The target is a phosphoheptose isomerase from Candidatus Roizmanbacteria, possibly just one domain of it, and the binder is a 125-residue nanobody.

Target sequence: MQLVEKQIHELGFIVKEKNDTRPWGVYFTFQINSLPAFINEFYHHLDIDTTTTSLSPKLLIIDPGHRLSWQYHNRRVNIWKVIAGEVAIPMNWTDREMPGLHYYPGEVVTIPSGMRHRLTALDTWAIIAEIWQHTDPHNLSNEEDIIRLSDDYGRAGTS

Starting nanobody: QVQLQESGGGLVQAGGSLRLSCAASGGTLFIFYMGWFRQAPGKEREFVAASETSSDSTYYADSVRGRFTISRDNAKNTVYLEMNSLKPEDTAVYYCAALLELDLDTNVERSVLFWGQGTQVTVSS

Computed backbone of the complex, before any changes:
């Protein structure tokens, strides 16, 4: 992870938080002044409006064969870009988890607020760029906005 | 997307030499090591050698140390494996790998981001 942090700094991203306590891997959050560089690096092919919507940039690094909880969140939209690895992302408006579509490096997936979803790294590490698009500018989303429905690591019903 | 293209495999007599090449295309983001694994028939894939992309650091499995040399050309995003004093037990499919981390005390394959398609090396007695 030291080389990942070095490259993050070389790209011009200022780390706000590194969290390596998640059972599936590591995530980084970045200071908001890094957002233009982050969008230019990972989302340059998309017209993401940085002026009228509150956005939070993140990087997820998921261990091979590990997966996030089956979850939803109420105060953000997630915009995921696959940077490395093949992932499976089941999505449903109901709590019923069905097999997910597979996504490959370069692909972008938008997860609306309230959509149940899970992110699975398959045979290799997965690296995902994530933008939180906050839906309430006066009550920004956070890690406590996660509602976990099922979890491989005993975290279901928590945030 | 990152793609790894191997070349240089073939048939060689014991005691002979081969040079494998692996060219990376599609970018180098989060690739901090490039190297080689091999898989003999009926065996698990095993680490052979790796080079760190930003330093002169190199790493070798004990079974090849002193016989194999890894090198790289960063301008071409290419890694090379010079294999000397080849033995029949070196017969395997050799895979190029691009890695996020290298920790030989763990299962190093979990750190592989991208694999090549493999090239056959056959060492006859």
């Amino acid at each position: 992870m030291q080389l990942v942090e070095k490259q993050i700094h070389e790209l011009g991203f200022i780390v706000k938080e590194k969290n390596d306590t998640r059972p599936w891997g590591v995530y980084f959050t970045f200071q908001i002044n890094s957002l233009p560089a982050f969008i230019n690096e990972f989302y340059h092919h998309l017209d993401i409006d940085t002026t009228t919507t509150s956005l939070s940039p993140k990087l997820l690094i998921i261990d091979p064969g590990h997966r996030l909880s089956w979850q939803y969140h109420n105060r953000r939209v997630n915009i995921w870009k696959v940077i490395a690895g093949e992932v499976a992302i089941p999505m449903n408006w109901t709590d019923r988890e069905m097999p997910g579509l597979h996504y490959y490096p370069g692909e972008v997936v938008t997860i609306p607020s309230g959509m149940r979803h899970r992110l699975t790294a398959l045979d290799t590490w997965a690296i995902i760029a994530e933008i939180w698009q906050h839906t309430d500018p006066h009550n920004l989303s956070n890690e406590e906005d996660i509602i976990r429905l099922s979890d491989d690591y005993g975290r279901a019903g928590t945030s | 997307q990152v793609q790894l293209q191997e070349s240089g495999g073939g048939l060689v007599q014991a005691g002979g030499s081969l040079r494998l090449s692996c060219a990376a295309s599609g970018g180098t983001l989060f690739i901090f090591y490039m190297g080689w694994f091999r898989q003999a028939p009926g065996k698990e894939r095993e680490f052979v050698a790796a080079s760190e992309t930003s330093s002169d650091s190199t790493y070798y499995a004990d079974s090849v140390r002193g016989r194999f040399t890894i090198s790289r050309d960063n301008a071409k995003n290419t890694v090379y494996l010079e294999m000397n004093s080849l033995k029949p037990e070196d017969t395997a499919v050799y895979y190029c790998a691009a890695l996020l981390e290298l920790d030989l005390d763990t299962n190093v394959e979990r750190s592989v981001l991208f694999w090549g398609q493999g090239t056959q090396v056959t060492v006859s007695s």

The target site combines helical residues (Leu3, Val4, Gln7, Leu11, Phe42), strand residues (Leu59, Ile83, Ala84, Ile127) and loop residues (Pro64, Trp125). The nanobody meets it through CDR1 and CDR3. Numbering runs sequentially along each chain and follows no antibody scheme. All structures and binding outcomes here are computed, not measured. Each step makes a substitution in the parent, the best design so far.

Step 1 is Leu113Phe, in CDR3. The binder bearing it is predicted to engage the target less tightly than the parent does. Leu113 rests against target Ala84, whereas the phenylalanine variant has no reliable modelled pose. The ring may be too bulky for this spot.

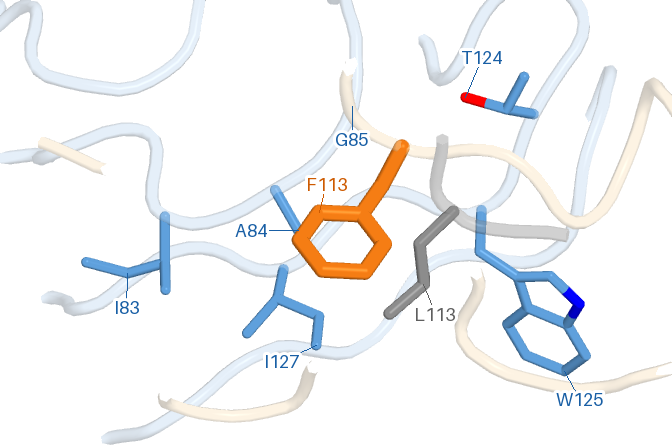
Leu113Phe near target Ile83, Ala84 and Trp125, with the old side chain gray, the new one orange and target residues blue. Dashes in these pictures mark polar contacts in a single prediction; the discussion ignores those that don't recur across predictions.

Step 2 is Arg110Lys, in CDR3. This variant is expected to bind about as well as the parent. Lysine keeps the positive charge and the packing against target Pro64, and a backbone-to-backbone hydrogen bond forms with target Trp125. The added bond brings no clear benefit, and the parent stays.

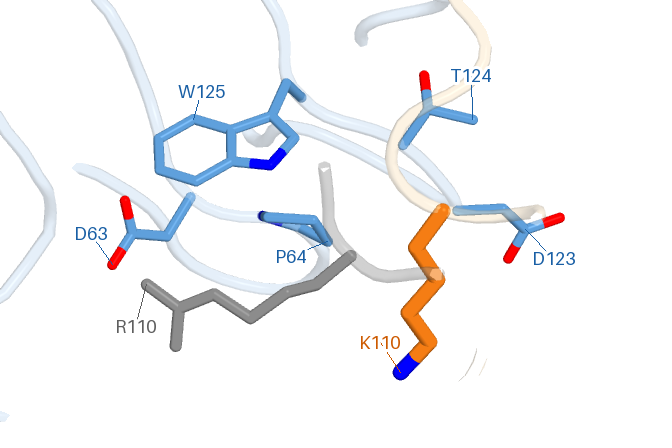
Arg110Lys beside target Pro64, Asp123 and Trp125.

Step 3 is Ser111Asn, in CDR3. We'd expect binding on par with the parent's. Serine only grazes target Trp125, while the longer asparagine hydrogen-bonds to it. A new hydrogen bond can be a near-even trade, since both partners give up bonds to water. Serine stays.

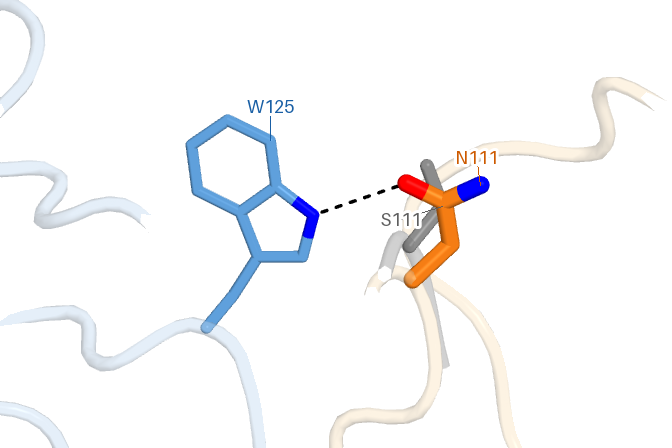
Ser111Asn beside target Trp125.

Step 4 is Glu101Asp, in CDR3. Relative to the parent, it makes the predicted interaction neither stronger nor weaker. Glutamate brushes target Trp125, and the shorter aspartate has no lasting target contact. So faint a contact apparently costs little to lose, and the parent is unchanged.

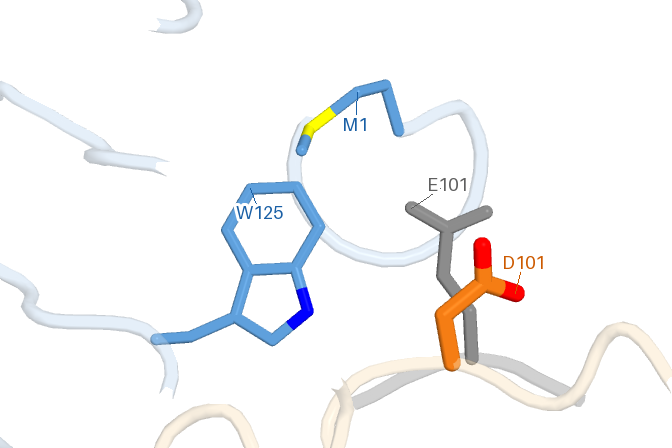
Glu101Asp with target Met1 and Trp125.

Step 5 is Ser111Asp. Once it is made, the modelled interaction is strengthened. Aspartate turns serine's glancing contact with target Trp125 into a hydrogen bond. Asparagine also bonds there without a gain, so the difference may lie in the charged carboxylate, which is a stronger acceptor than an amide. The Ser111Asp design becomes the parent.

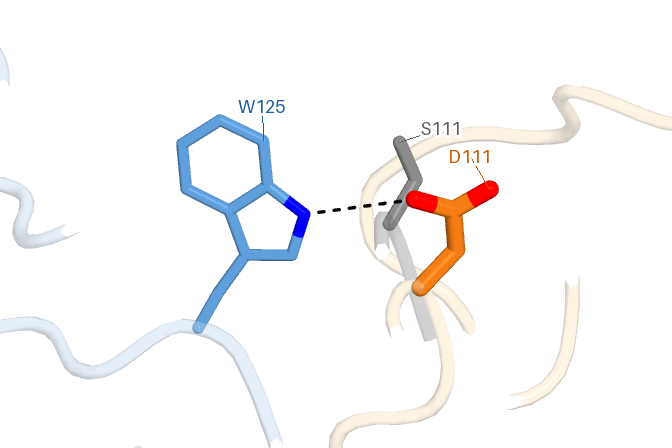
Ser111Asp beside target Trp125.

Step 6 is Leu100Arg, in CDR3. The binder bearing it is predicted to engage the target far less tightly than the parent does. Leucine lies against target Trp125, and with arginine the complex cannot be placed with confidence. A charged group probably suits this nonpolar neighbourhood poorly, so leucine stays.

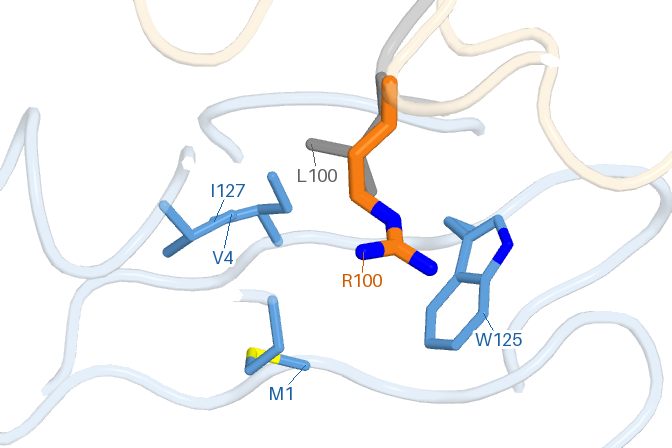
Leu100Arg among target Val4, Trp125 and Ile127.

Step 7 is Leu29Phe, in CDR1. This variant is predicted to bind less avidly than the parent. Leucine nestles against target Gln7, Leu11 and Phe42, but phenylalanine leaves them for target Glu41. Binder Gln1 picks up target Pro105, evidently without making up the loss. The ring seems not to fit leucine's largely hydrophobic niche.

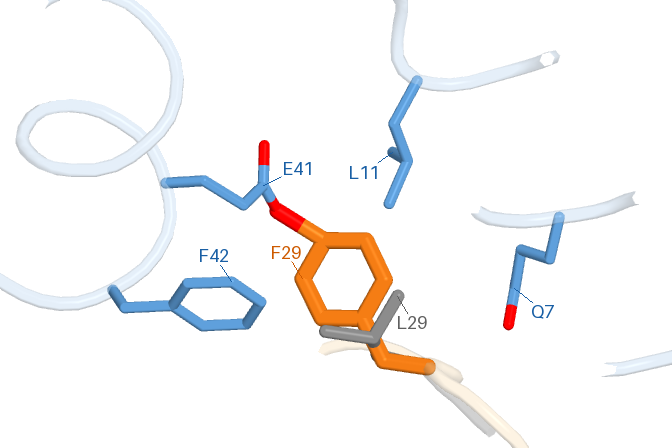
Leu29Phe with target Gln7, Leu11, Glu41 and Phe42.

Step 8 is Phe32Asn, in CDR1. We'd expect binding to be much weaker than the parent's. Phenylalanine covers Leu3, Val4 and Gln7 on the target's N-terminal helix, while the asparagine variant has no dependable pose. A small polar amide presumably cannot replace that broad nonpolar surface.

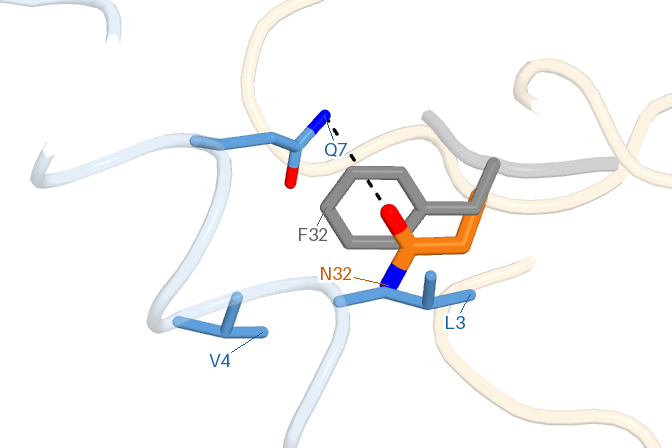
Phe32Asn against target Leu3, Val4 and Gln7.

Step 9 is Tyr33Leu, in CDR1. Relative to the parent, it makes the predicted interaction much weaker. Tyr33 has no persistent target contact, yet its replacement leaves the binding pose uncertain. The contacts do not explain this, though the tyrosine may support the shape of the binding loops.

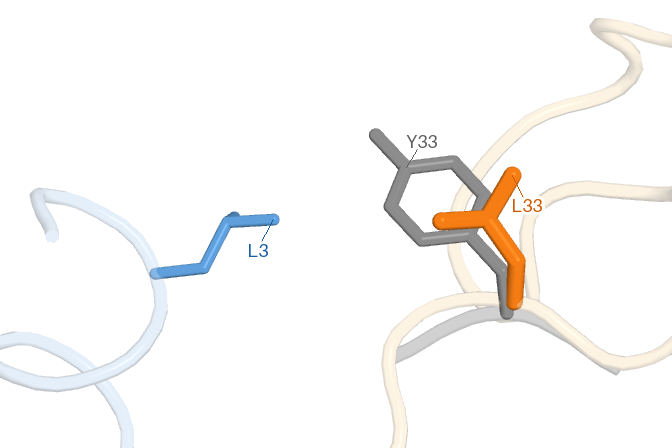
Tyr33Leu with target Leu3.

Step 10 is Arg110Lys again, now alongside Asp111. Once it is made, the modelled interaction is strengthened. As before, lysine keeps target Pro64 and gains the backbone hydrogen bond with target Trp125, and this time framework Gln1 also meets target Pro105. The local contacts match those of step 2, so the benefit may depend on the neighbouring aspartate. Arg110Lys+Ser111Asp becomes the parent.

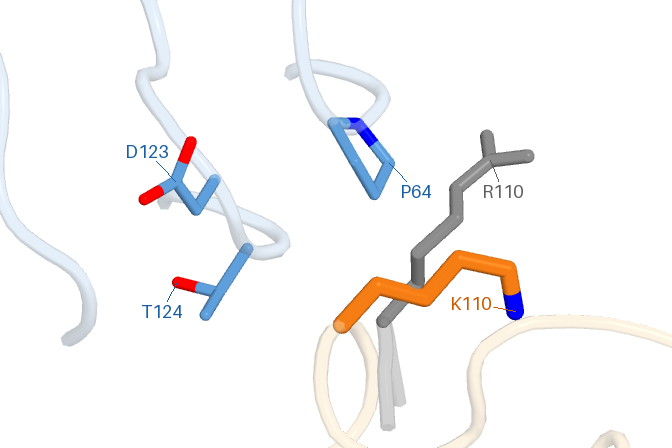
Arg110Lys beside target Pro64, Asp123 and Thr124.

Step 11 is Phe32Leu. The binder bearing it is predicted to engage the target far less tightly than the parent does. Leucine holds on to target Leu3 but loses Val4 and Gln7. Together with the asparagine result, this suggests that the position needs the ring's reach along the helix, and that hydrophobicity alone falls short.

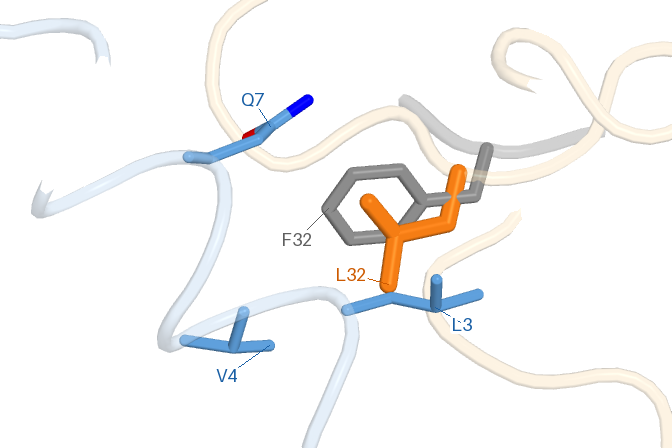
Phe32Leu against target Leu3, Val4 and Gln7.

Step 12 is Phe30Met, in CDR1. This variant is expected to bind much less avidly than the parent. Phenylalanine sits among target Val4, Gln7, Leu59, Ile83 and Ile127, with a backbone hydrogen bond to Gln7. Methionine keeps that bond along with Val4, Leu59 and Ile127, but trades packing on Gln7 and Ile83 for Ile8 and Ile61.

Elsewhere, binder Gln1 meets target Gly106, the backbone of binder Thr28 bonds to target Gln7, and binder Phe114 loses target Pro105. Despite the new contacts, a flexible chain probably fills this pocket less well than a rigid, flat ring.

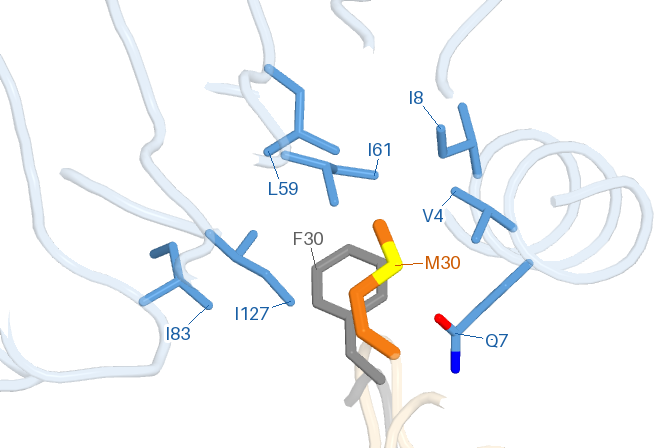
Phe30Met among target Val4, Gln7, Ile8, Leu59, Ile61, Ile83 and Ile127.

Step 13 is Leu113Arg. We'd expect binding to be far weaker than the parent's. In this parent, Leu113 touches both Ala84 and Trp125 of the target, while the arginine variant yields no trustworthy pose. Arginine's length and charge both seem ill suited to this snug nonpolar contact.

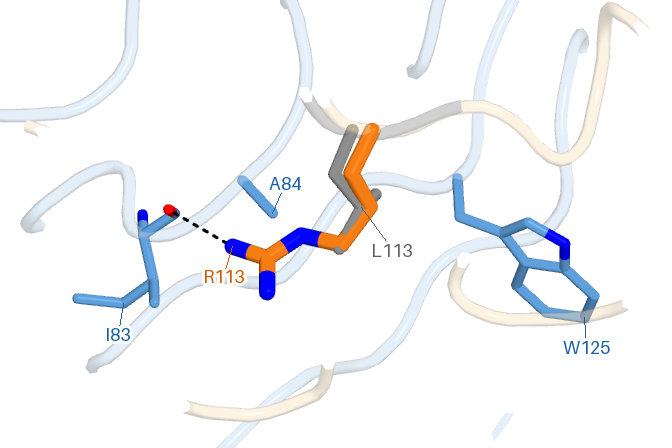
Leu113Arg near target Ile83, Ala84 and Trp125.

Step 14 is Leu113Val. Relative to the parent, it makes the predicted interaction weaker. Valine keeps target Ala84 but no longer reaches Trp125. With phenylalanine and arginine also faring worse, the position appears to prefer an aliphatic side chain of leucine's size.

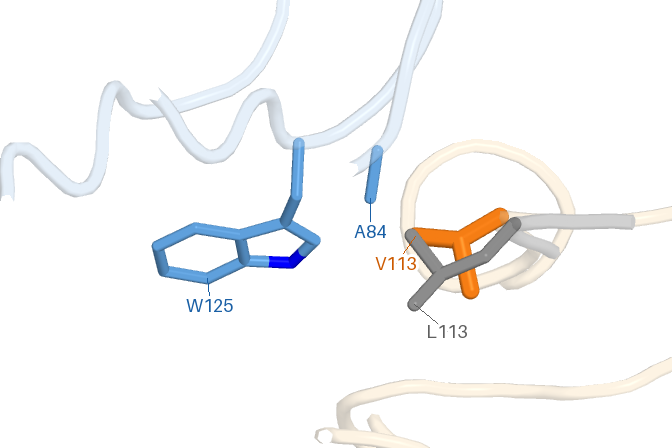
Leu113Val beside target Ala84 and Trp125.

Step 15 is Phe30Tyr. Once it is made, the modelled interaction is severely undermined. Phenylalanine's seat between the target's helix and strands gives way to an uncertain pose. Tyrosine adds only a hydroxyl, which probably finds neither room nor a bonding partner among target Leu59, Ile83 and Ile127.

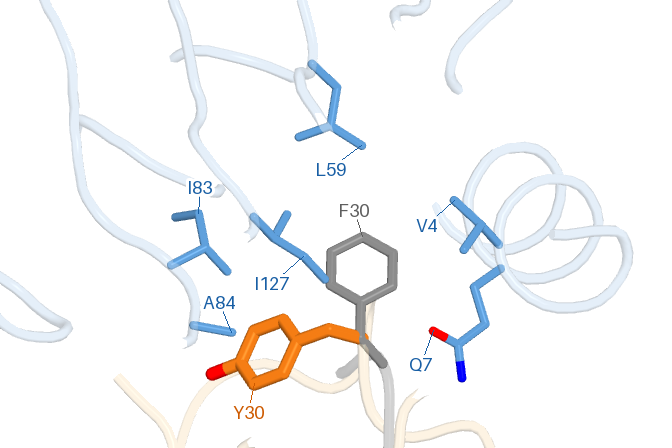
Phe30Tyr among target Val4, Gln7, Leu59, Ile83 and Ile127.

Step 16 is Asp111Thr. The binder bearing it is predicted to engage the target far less tightly than the parent does. Aspartate's hydrogen bond to target Trp125 dwindles to a marginal touch, and binder Glu101 loses the packing it has on Trp125 in this parent. Like serine, threonine is short and uncharged, which supports the idea that the carboxylate matters.

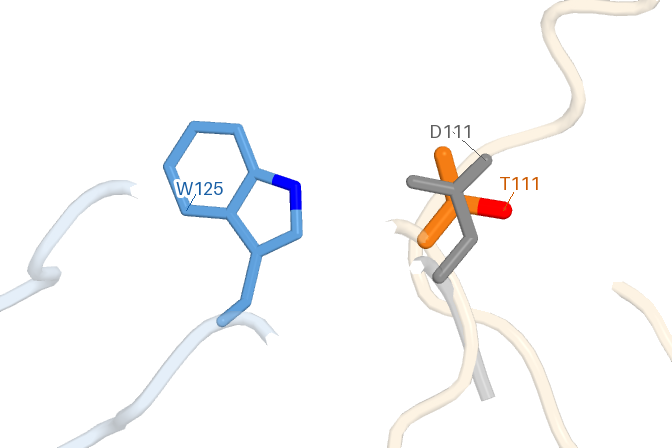
Asp111Thr beside target Trp125.

Step 17 is Leu100Phe. This variant is predicted to bind more avidly than the parent. Leucine packs only against target Trp125, while phenylalanine keeps that contact and extends to target Val4, Ile61 and Ile127. The ring appears to fill hydrophobic space that leucine leaves open, which also fits arginine's poor result here. The substitution is kept.

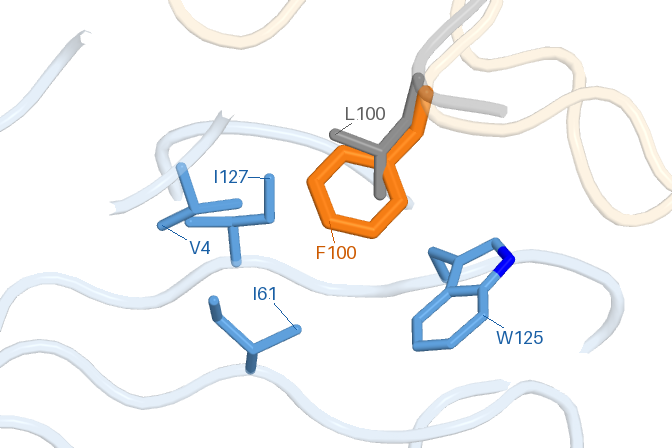
Leu100Phe among target Val4, Ile61, Trp125 and Ile127.

The best design overall is Leu100Phe+Arg110Lys+Ser111Asp. It has a confidently modelled interface and is predicted to bind far better than the starting nanobody.

Final sequence: QVQLQESGGGLVQAGGSLRLSCAASGGTLFIFYMGWFRQAPGKEREFVAASETSSDSTYYADSVRGRFTISRDNAKNTVYLEMNSLKPEDTAVYYCAALFELDLDTNVEKDVLFWGQGTQVTVSS

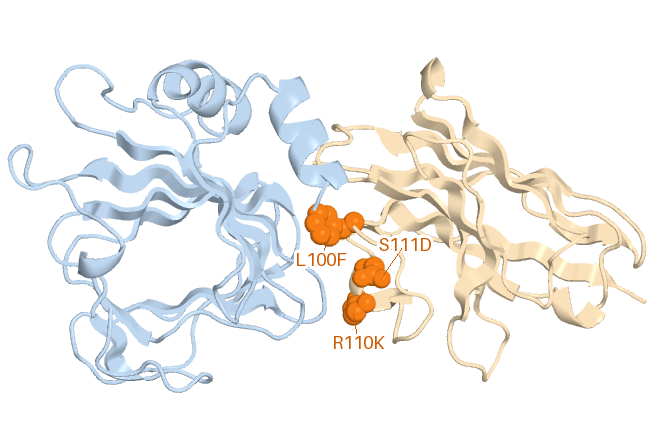
The whole final complex, with the target pale blue, the binder pale orange and the side chains that differ from the start as orange spheres.

For this target, the predictions favor closely fitted hydrophobic side chains in both loops. In CDR1, they favor Phe30 in the pocket of target Leu59, Ile83 and Ile127, Phe32 along the helix at Leu3, Val4 and Gln7, and Leu29 against Leu11 and Phe42. Tyr33 is worth keeping despite its lack of steady contact. In CDR3, they favor Phe100 spanning target Val4, Ile61, Trp125 and Ile127, and Leu113 on Ala84. Target Trp125 also offers polar contacts, best met here by Asp111 together with the backbone of Lys110, while position 101 tolerated either acid when tested.

The predictions disfavor arginine at binder positions 100 and 113, phenylalanine at 29 and 113, valine at 113, smaller side chains at 32, methionine or tyrosine at 30, and threonine at 111. They reward a ring only where there seems to be nonpolar space for it to fill.